Client: The target is a PIN domain protein from Rickettsia.

Target sequence: MIGIDTNILVRYLTEDDLVQSVKATELIKKYFGQENSIFINNIVICELVWVLEKGYKYSKEQIIMVLKEIFSTVEFSFENQQILWLSILEYETHKTDFLIF

Starting nanobody, numbered sequentially along the chain: QVQLQESGGGLVQAGGSLRLSCAASERTSSINAMGWFRQGPGKEREFAAAINLFRGRTYYADSVKGRFTISRDNDKNTVYLQMNSLKPDDTAVYYCAAARPIRRGGIRDEDAYAYWGQGTQVTVSS

The two are predicted to dock like this:
């Protein structure tokens, strides 16, 4: 099991850097099919939301879809899966900033 | 579900041009990239071009670079493939594809794309 940071996750998702995005993709692909093999902590998830909103101008709807896709990715593991899901649902249903309980 | 509809295929003489279109369903927030793959007679399906929908960065196979241009119309959830200086080797079924926000590979990788159109035939005669 490995932990990934916000930079790796952003490069993988956006493919905005020719060299770094290839490296990020190759790293993550090594763990395809391996359940819970890539750890993403709460700070990384919160930083990702901020980067997508402020840096990439994603709408709230787009950010929610990214978060749900991350949550549903079998290779990803989280600090607390149940709390993360509740936090995503709270973000979806209220006019508030993203916050993990 | 994202549904993809290609149009614009057909028969064209070598040196000619053709423009393919691919319309996605109205839920573009469910995709982060769109691309074109092609399968020629007796060949494996191969990457041709893609566009990342975040910042509009484009990607091309070496075999089409400089001749093909991918572009988008965000208002219509549509991507276009302008194909110029067509060669008989460009004869193929062209498939539109779209990737979910979390891809299962790089933007050039067929396996990264979750949604596929039915394909449109492009035939380039000598």
């Amino acid at each position: 099991m490995i932990g990934i940071d916000t930079n790796i996750l952003v490069r993988y998702l956006t493919e905005d850097d020719l060299v770094q995005s290839v490296k990020a993709t190759e790293l993550i692909k090594k763990y395809f099919g391996q359940e819970n093999s890539i750890f993403i902590n709460n700070i990384v998830i919160c930083e990702l939301v901020w980067v997508l909103e402020k840096g990439y101008k994603y709408s709230k709807e787009q950010i929610i879809m990214v978060l749900k896709e991350i949550f549903s990715t079998v290779e990803f593991s989280f600090e607390n899966q149940q709390i993360l899901w509740l936090s995503i649902l709270e973000y979806e249903t209220h006019k508030t900033d993203f916050l993990i309980f | 579900q994202v549904q993809l509809q290609e149009s614009g295929g057909g028969l064209v003489q070598a040196g000619g041009s053709l423009r393919l279109s691919c319309a996605a369903s109205e839920r573009t927030s469910s995709i982060n990239a769109m691309g074109w793959f092609r399968q020629g007679p007796g060949k494996e399906r191969e990457f041709a071009a893609a566009i990342n929908l975040f910042r509009g960065r484009t990607y091309y196979a070496d075999s089409v670079k400089g001749r093909f241009t991918i572009s988008r119309d965000n208002d219509k959830n549509t991507v276009y493939l302008q194909m110029n200086s067509l060669k008989p080797d460009d004869t193929a079924v062209y498939y539109c594809a779209a990737a979910r926000p979390i891809r299962r590979g790089g933007i050039r990788d067929e396996d990264a794309y979750a949604y596929w159109g039915q394909g449109t035939q492009v035939t380039v005669s000598s």

Consultant: The structures and the changes in binding described here all come from computation, not measurement.

Client: The first trial combines F54Q and G106N. The binder's F54, in CDR2, packs against target L13, T14 and Y58, while G106, in CDR3, only grazes target E15 and T25. Is the variant predicted to bind more tightly than the starting design?

Consultant: No, about as tightly, so the starting design remains the running best. Q54 keeps target Y58 and hydrogen-bonds to Q62, but leaves L13 and T14. N106 makes only glancing contact. Elsewhere, binder I102 gains packing on target Y12, while binder R103 loses a hydrogen bond to Y12 and binder D109 loses its salt bridge to target K29. The gains and losses may roughly cancel.

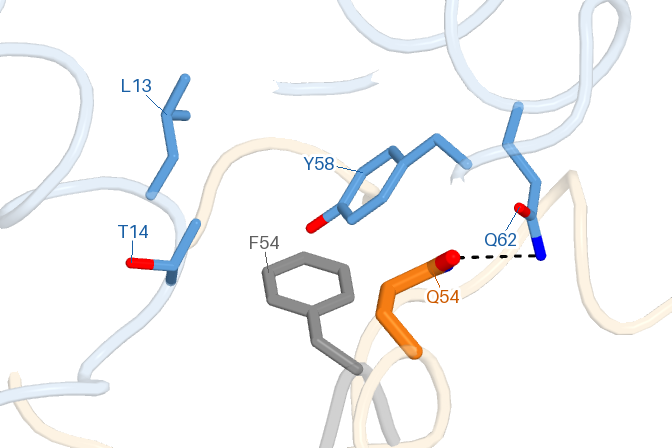
F54Q beside target L13, T14, Y58 and Q62, with the old side chain in gray, the new one in orange and the target's residues in blue. The close-ups each come from a single predicted structure, whose polar contacts are dashed; a bond that most other predictions lack is treated as absent in the text.

Client: The binder's I102, in CDR3, rests against target L13, E69 and I70. Would the I102V variant be expected to bind less well than the running best?

Consultant: No, it is predicted to bind far better, and it becomes the running best. V102 keeps target L13 and E69 and trades I70 for V66. Binder F54 also reaches V66, and binder R55 gains target T14 and Y58, although binder N52 and P101 lose their respective contacts with T14 and V66. Valine's shape may let the loops settle more comfortably, but the contacts alone don't explain so large a gain.

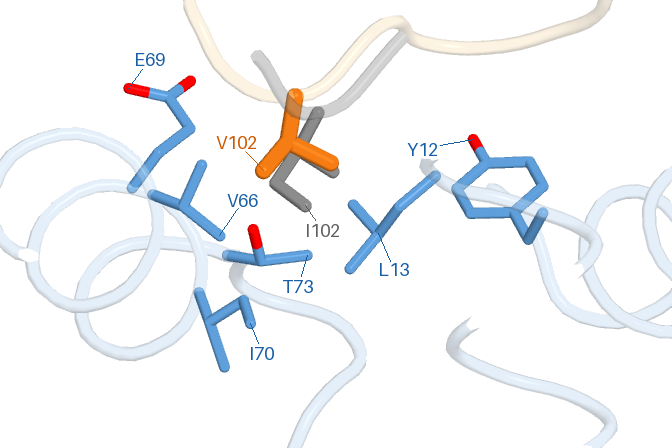
I102V among target Y12, L13, V66, E69, I70 and T73.

Client: Binder Y59, in CDR2, hydrogen-bonds to the backbone of target E15. Binder R104, in CDR3, lies against target F32 and forms a salt bridge with E75. What is the expected binding outcome of Y59A with R104H?

Consultant: Probably greatly diminished binding, so neither is kept. The variant has no reliably modelled placement, which leaves its new contacts unknown. Alanine lacks tyrosine's hydroxyl, and histidine is shorter than arginine and mostly uncharged, so either substitution could remove a polar anchor.

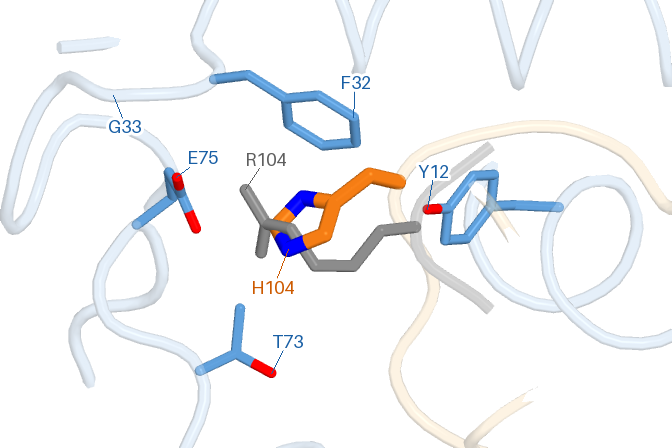
R104H, laid onto the earlier design's pose, near target Y12, F32, G33, T73 and E75.

Client: Binder F54 now packs against target Y58, Q62 and V66, and binder R100, in CDR3, both packs and forms a salt bridge with target E69. Is F54T with R100N predicted to be better, worse or the same as the running best?

Consultant: Much worse in the prediction, and the pair is dropped. How it would dock is uncertain. Threonine offers far less surface than an aromatic ring, and asparagine has no charge to pair with target E69. Both are plausible costs, which this trial cannot separate.

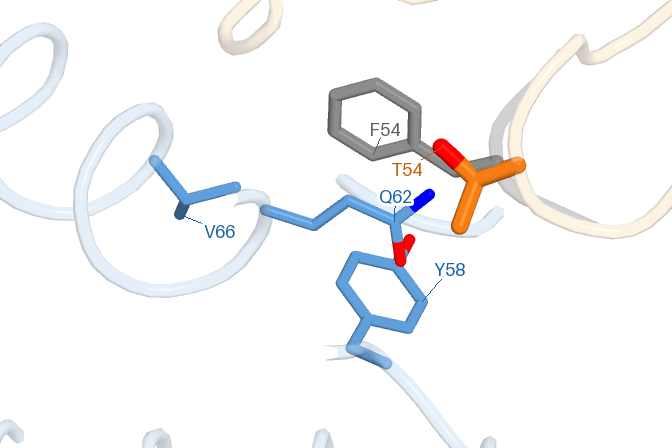
F54T with target Y58, Q62 and V66.

Client: In CDR3, the backbone of binder G105 hydrogen-bonds to target Y12, and G106 just brushes target E15 and T25. How would you classify G105L with G106S: affinity-enhancing, affinity-reducing or neutral?

Consultant: Strongly affinity-reducing, as computed, so the running best stands. No trustworthy complex emerges. Glycine takes little room and allows backbone angles that other residues resist, so a bulky leucine at 105 might crowd or distort the loop, though the serine arrives with it.

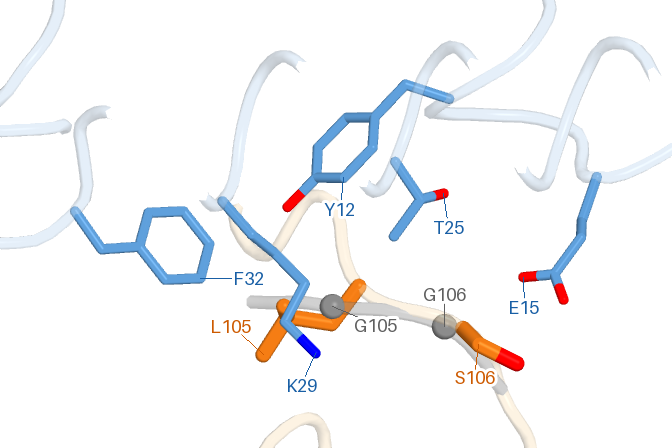
G105L and G106S, laid onto the earlier design's pose, near target Y12, E15, T25, K29 and F32.

Client: Take R104I alone, replacing the binder arginine that meets target F32 and E75. Does it strengthen the predicted binding?

Consultant: No, predicted binding gets far weaker, and the substitution is discarded. Its position on the target can't be modelled with confidence. Isoleucine is hydrophobic enough to suit target F32, but it is short, branched and unable to pair with E75. I infer that this site needs arginine's reach, its charge, or both.

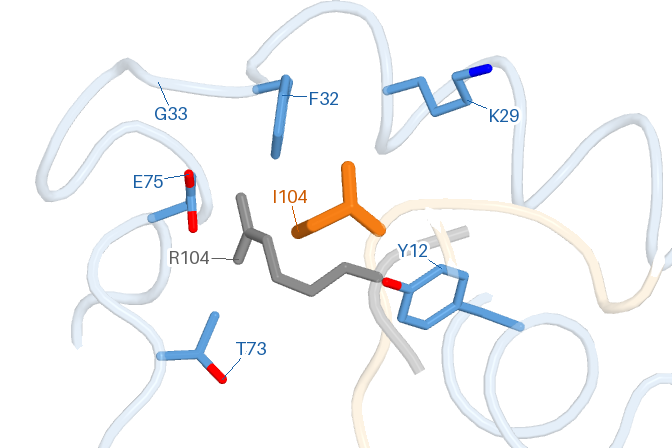
R104I with target Y12, K29, F32, G33, T73 and E75.

Client: R100G removes the binder side chain that lies along target E69 and pairs with its charge. Does the modelled variant bind more tightly than the running best?

Consultant: No, it is predicted to bind far less tightly and is not carried forward. There is no dependable structure to inspect. Glycine can supply neither the packing nor the salt bridge, and it may loosen CDR3 too. Because the substitution is made alone, it points directly to the importance of binder R100.

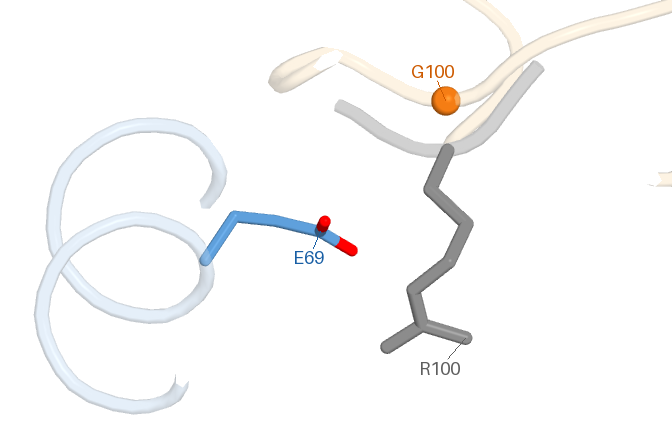
R100G beside target E69.

Client: Also in CDR3, binder P101 sits against target M65 and E69, and binder D109 forms a salt bridge with target K29. Would P101A with D109N be expected to bind less well?

Consultant: Yes, far less well in the prediction, so both original residues stay. The binding arrangement is left unresolved. Alanine gives up the ring with which proline stiffens a loop, and asparagine keeps aspartate's size without its charge. Either or both could be responsible.

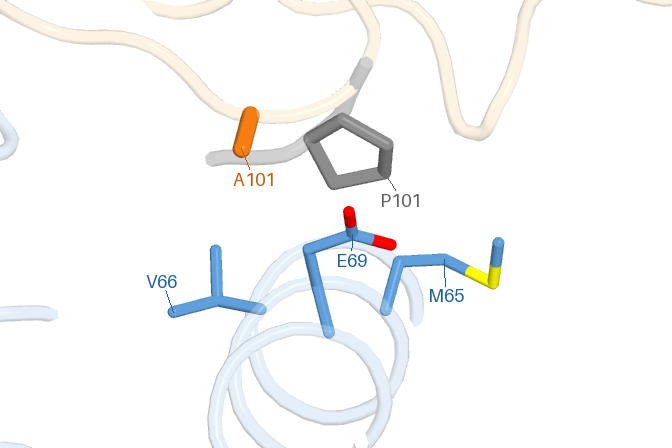
P101A, laid onto the earlier design's pose, near target M65, V66 and E69.

Client: Binder S29, in CDR1, touches and hydrogen-bonds to target E61. Binder R55, in CDR2, packs against target T14, Y56 and Y58. What binding outcome is expected from S29A with R55E?

Consultant: Probably improved binding, and this becomes the running best. A29 only skims target E61 and M65. E55 stays against target T14 and Y58 and adds a hydrogen bond to Y58, while binder R57 loses its hydrogen bonds to the backbone of target E15 and D16. The new bond may help, but with those losses the contacts don't clearly explain the gain, and neither substitution can be credited alone.

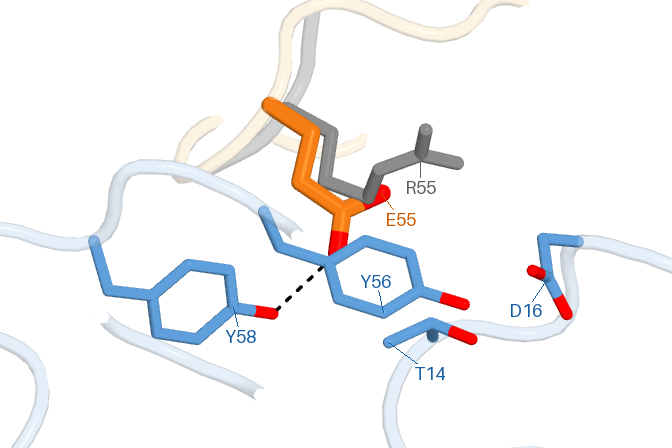
R55E with target T14, D16, Y56 and Y58.

Client: Now E55I with G106S. Binder E55 has that packing on target T14 and Y58 and the hydrogen bond to Y58, while binder G106 hardly meets target E15 and T25. Is the predicted binding better, worse or the same?

Consultant: Better, as predicted, so both enter the running best. I55 packs against target T14 and Y56, S106 hydrogen-bonds to target E15, and binder N52 regains its hydrogen bond to the backbone of target T14. A nonpolar side chain plausibly suits the tyrosine ring and threonine methyl, and serine adds a polar contact with little bulk, but their shares are unknown. Serine's acceptability here suggests that G105L was the problem in their earlier pairing.

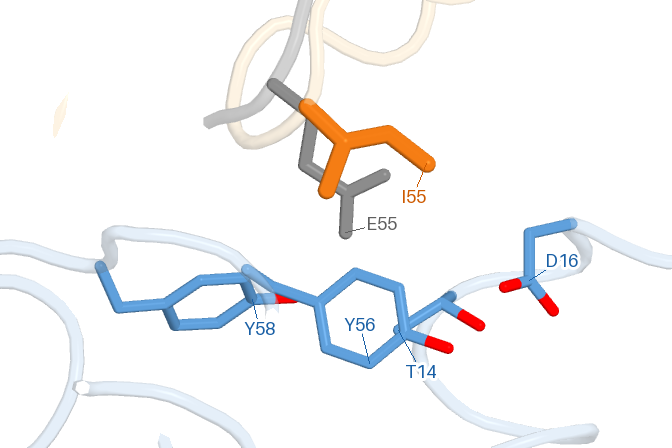
E55I with target T14, D16, Y56 and Y58.

Client: D109R replaces the binder aspartate that pairs with target K29. Would you class its predicted effect as affinity-enhancing, affinity-reducing or neutral?

Consultant: Affinity-reducing in the prediction, so D109 stays. R109 puts a positive charge close to the target lysine, and binder Y59 loses a hydrogen bond to the backbone of target T14. Turning an attraction into a repulsion is the likely cause.

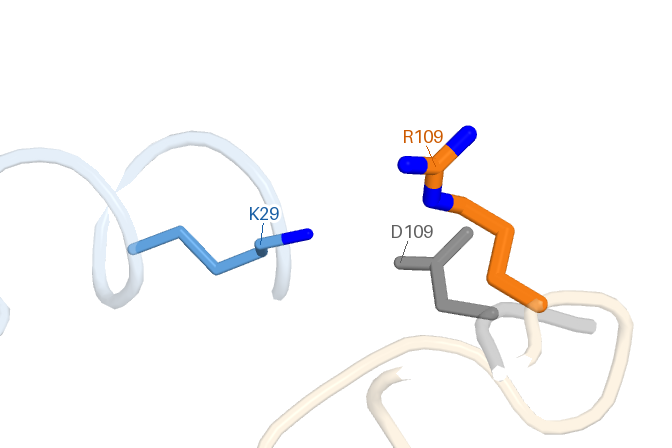
D109R beside target K29.

Client: Binder V102 nestles against target L13, V66 and E69. Is V102L expected to strengthen binding?

Consultant: No, predicted binding stays about the same, and valine is retained. L102 packs against target Y12, L13, E69 and I70, and its backbone hydrogen-bonds to E69, but it leaves V66. The site apparently accepts more than one aliphatic shape. Since leucine is as large as the original isoleucine, small size alone cannot explain valine's earlier gain.

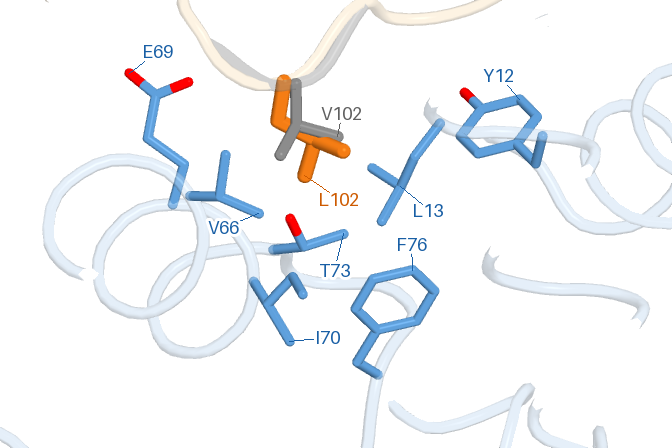
V102L among target Y12, L13, V66, E69, I70, T73 and F76.

Client: V102N puts an amide where the binder valine meets target L13, V66 and E69. Is this variant predicted to bind more tightly than the running best?

Consultant: No, the prediction is for much looser binding, so it is set aside. N102 hydrogen-bonds to target T73 but gives up valine's packing, and binder Y59 loses its bond to the backbone of target T14. The hydrogen bond probably cannot repay the cost of putting a polar group in this largely nonpolar patch.

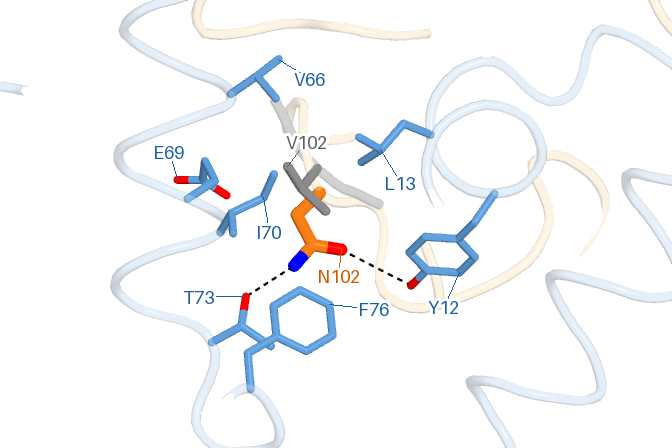
V102N among target Y12, L13, V66, E69, I70, T73 and F76.

Client: Binder I55 leans on target T14 and Y56, and binder R100 has its packing and salt bridge with target E69. Would I55E with R100T be expected to bind less well?

Consultant: Yes, it is predicted to bind less well, and the running best is unchanged. E55 returns to packing on target T14 and Y58, with a hydrogen bond to Y58, while T100 scarcely reaches target E69. Contacts around target M65 reshuffle, and binder N52 loses its bond to target T14. The missing salt bridge is a likely cost, though position 55 may contribute.

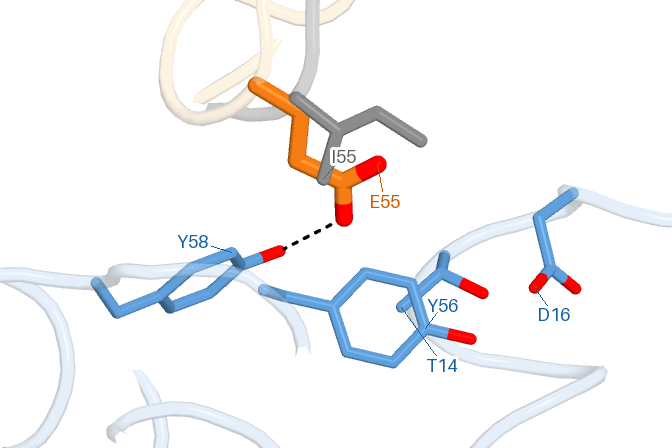
I55E with target T14, D16, Y56 and Y58.

Client: Binder R103, in CDR3, hydrogen-bonds to the backbone of target Y12 and L13 and forms a salt bridge with E15. Binder D109 pairs with target K29. What is the expected outcome of R103K with D109P?

Consultant: Probably sharply diminished binding, so neither is adopted. The modelled placement is too doubtful to read contacts from. Lysine keeps the charge but lacks arginine's broad array of hydrogen-bond donors, while proline removes the acid and constrains the backbone. The blame can't be divided.

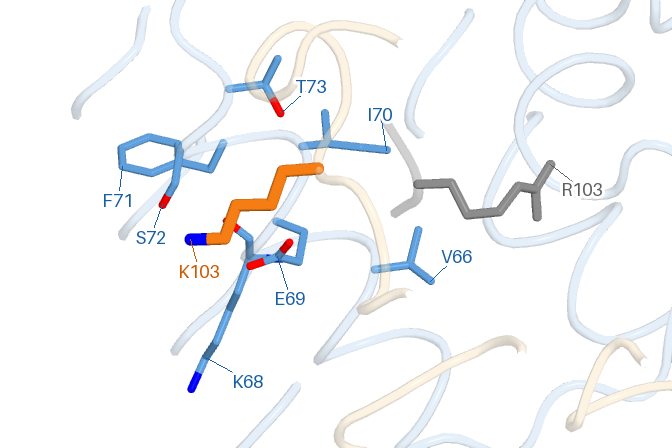
R103K, laid onto the earlier design's pose, with target V66, K68, E69, I70, F71, S72 and T73.

Client: Consider I55R with R100G, which changes the binder's packing on target T14 and Y56 and its charge pair with target E69. Is the predicted binding better, worse or the same?

Consultant: Far worse, as computed, and the pair is rejected. R55 lies against target Y56 and Y58, and G100 makes almost no contact with target E69. Binder V102 shifts from target V66 toward I70, while binder N52 and R103 lose hydrogen bonds to target T14 and Y12, respectively. R100G was already very damaging alone, so it could account for much of this.

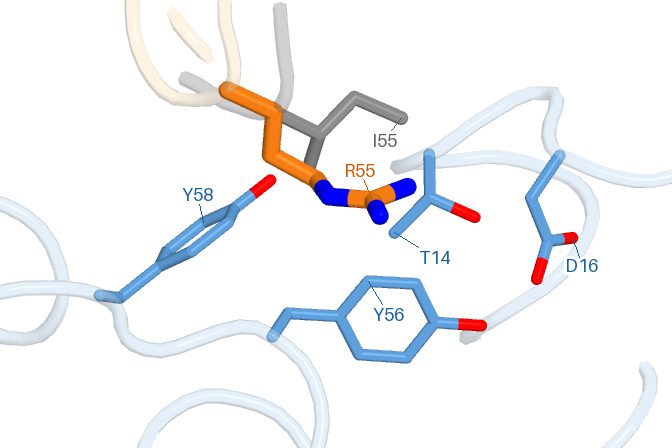
I55R with target T14, D16, Y56 and Y58.

Client: Binder V102 packs against target L13, V66 and E69, and the backbone of binder G105 bonds to target Y12. How would you classify the predicted effect of V102Y with G105K on affinity?

Consultant: Strongly affinity-reducing in the prediction, so neither is carried forward. No convincing docked structure results. Tyrosine may overfill a site that accepts valine and leucine, and lysine may crowd the loop at 105, but neither is tested alone.

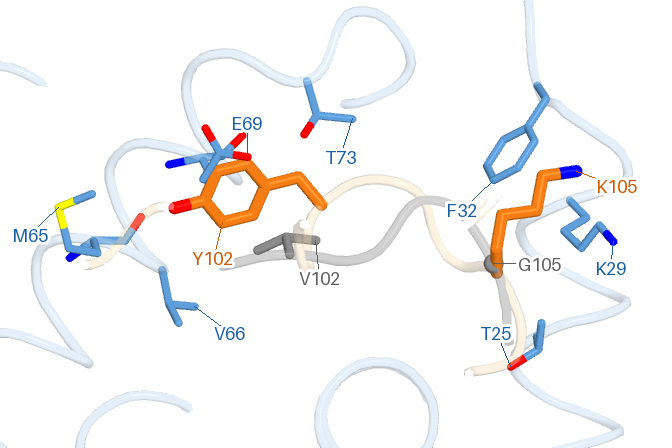
V102Y and G105K, laid onto the earlier design's pose, near target T25, K29, F32, M65, V66, E69 and T73.

Client: Which design is best overall?

Consultant: The one carrying S29A, R55I, I102V and G106S relative to the start. It is predicted to bind far better than the starting nanobody, and its interface is modelled with confidence.

Final sequence: QVQLQESGGGLVQAGGSLRLSCAASERTASINAMGWFRQGPGKEREFAAAINLFIGRTYYADSVKGRFTISRDNDKNTVYLQMNSLKPDDTAVYYCAAARPVRRGSIRDEDAYAYWGQGTQVTVSS

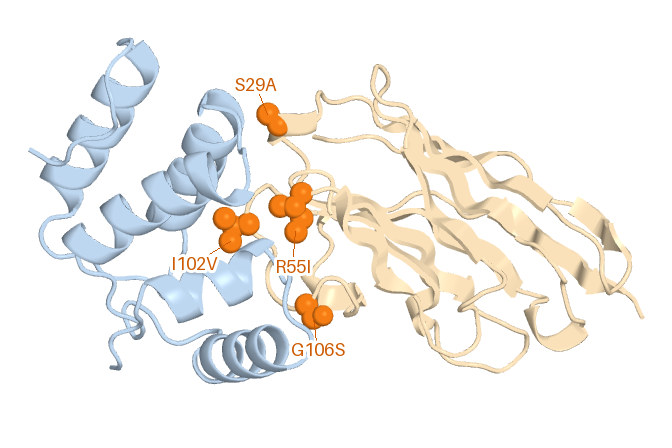
The whole final complex, with the target in pale blue, the binder in pale orange and the side chains that differ from the start as orange spheres.

Client: What does this target want from a binder?

Consultant: The predictions favor a CDR3 that combines matched charges with a snug nonpolar contact. Single substitutions give the clearest evidence: arginine at binder 100 for target E69, arginine at 104 for target F32 and E75, aspartate at 109 for target K29, and valine or leucine at 102 against target L13 and its neighbors.

Other preferences rest on paired substitutions and are less certain. In CDR3, the predictions favor keeping P101, G105 and R103, which meets target Y12, L13 and E15, with serine at 106 also bonding to E15. In CDR2, the best design has F54 and I55 against the target's Y58 and Y56, respectively, and Y59 bonding to the backbone of target T14 and E15. Alanine suffices at binder 29.

The predictions argue against removing the arginines at 100 and 104, placing a positive charge near target K29, or putting a polar side chain at 102, and, more tentatively, against adding bulk at 105 or an aromatic ring at 102.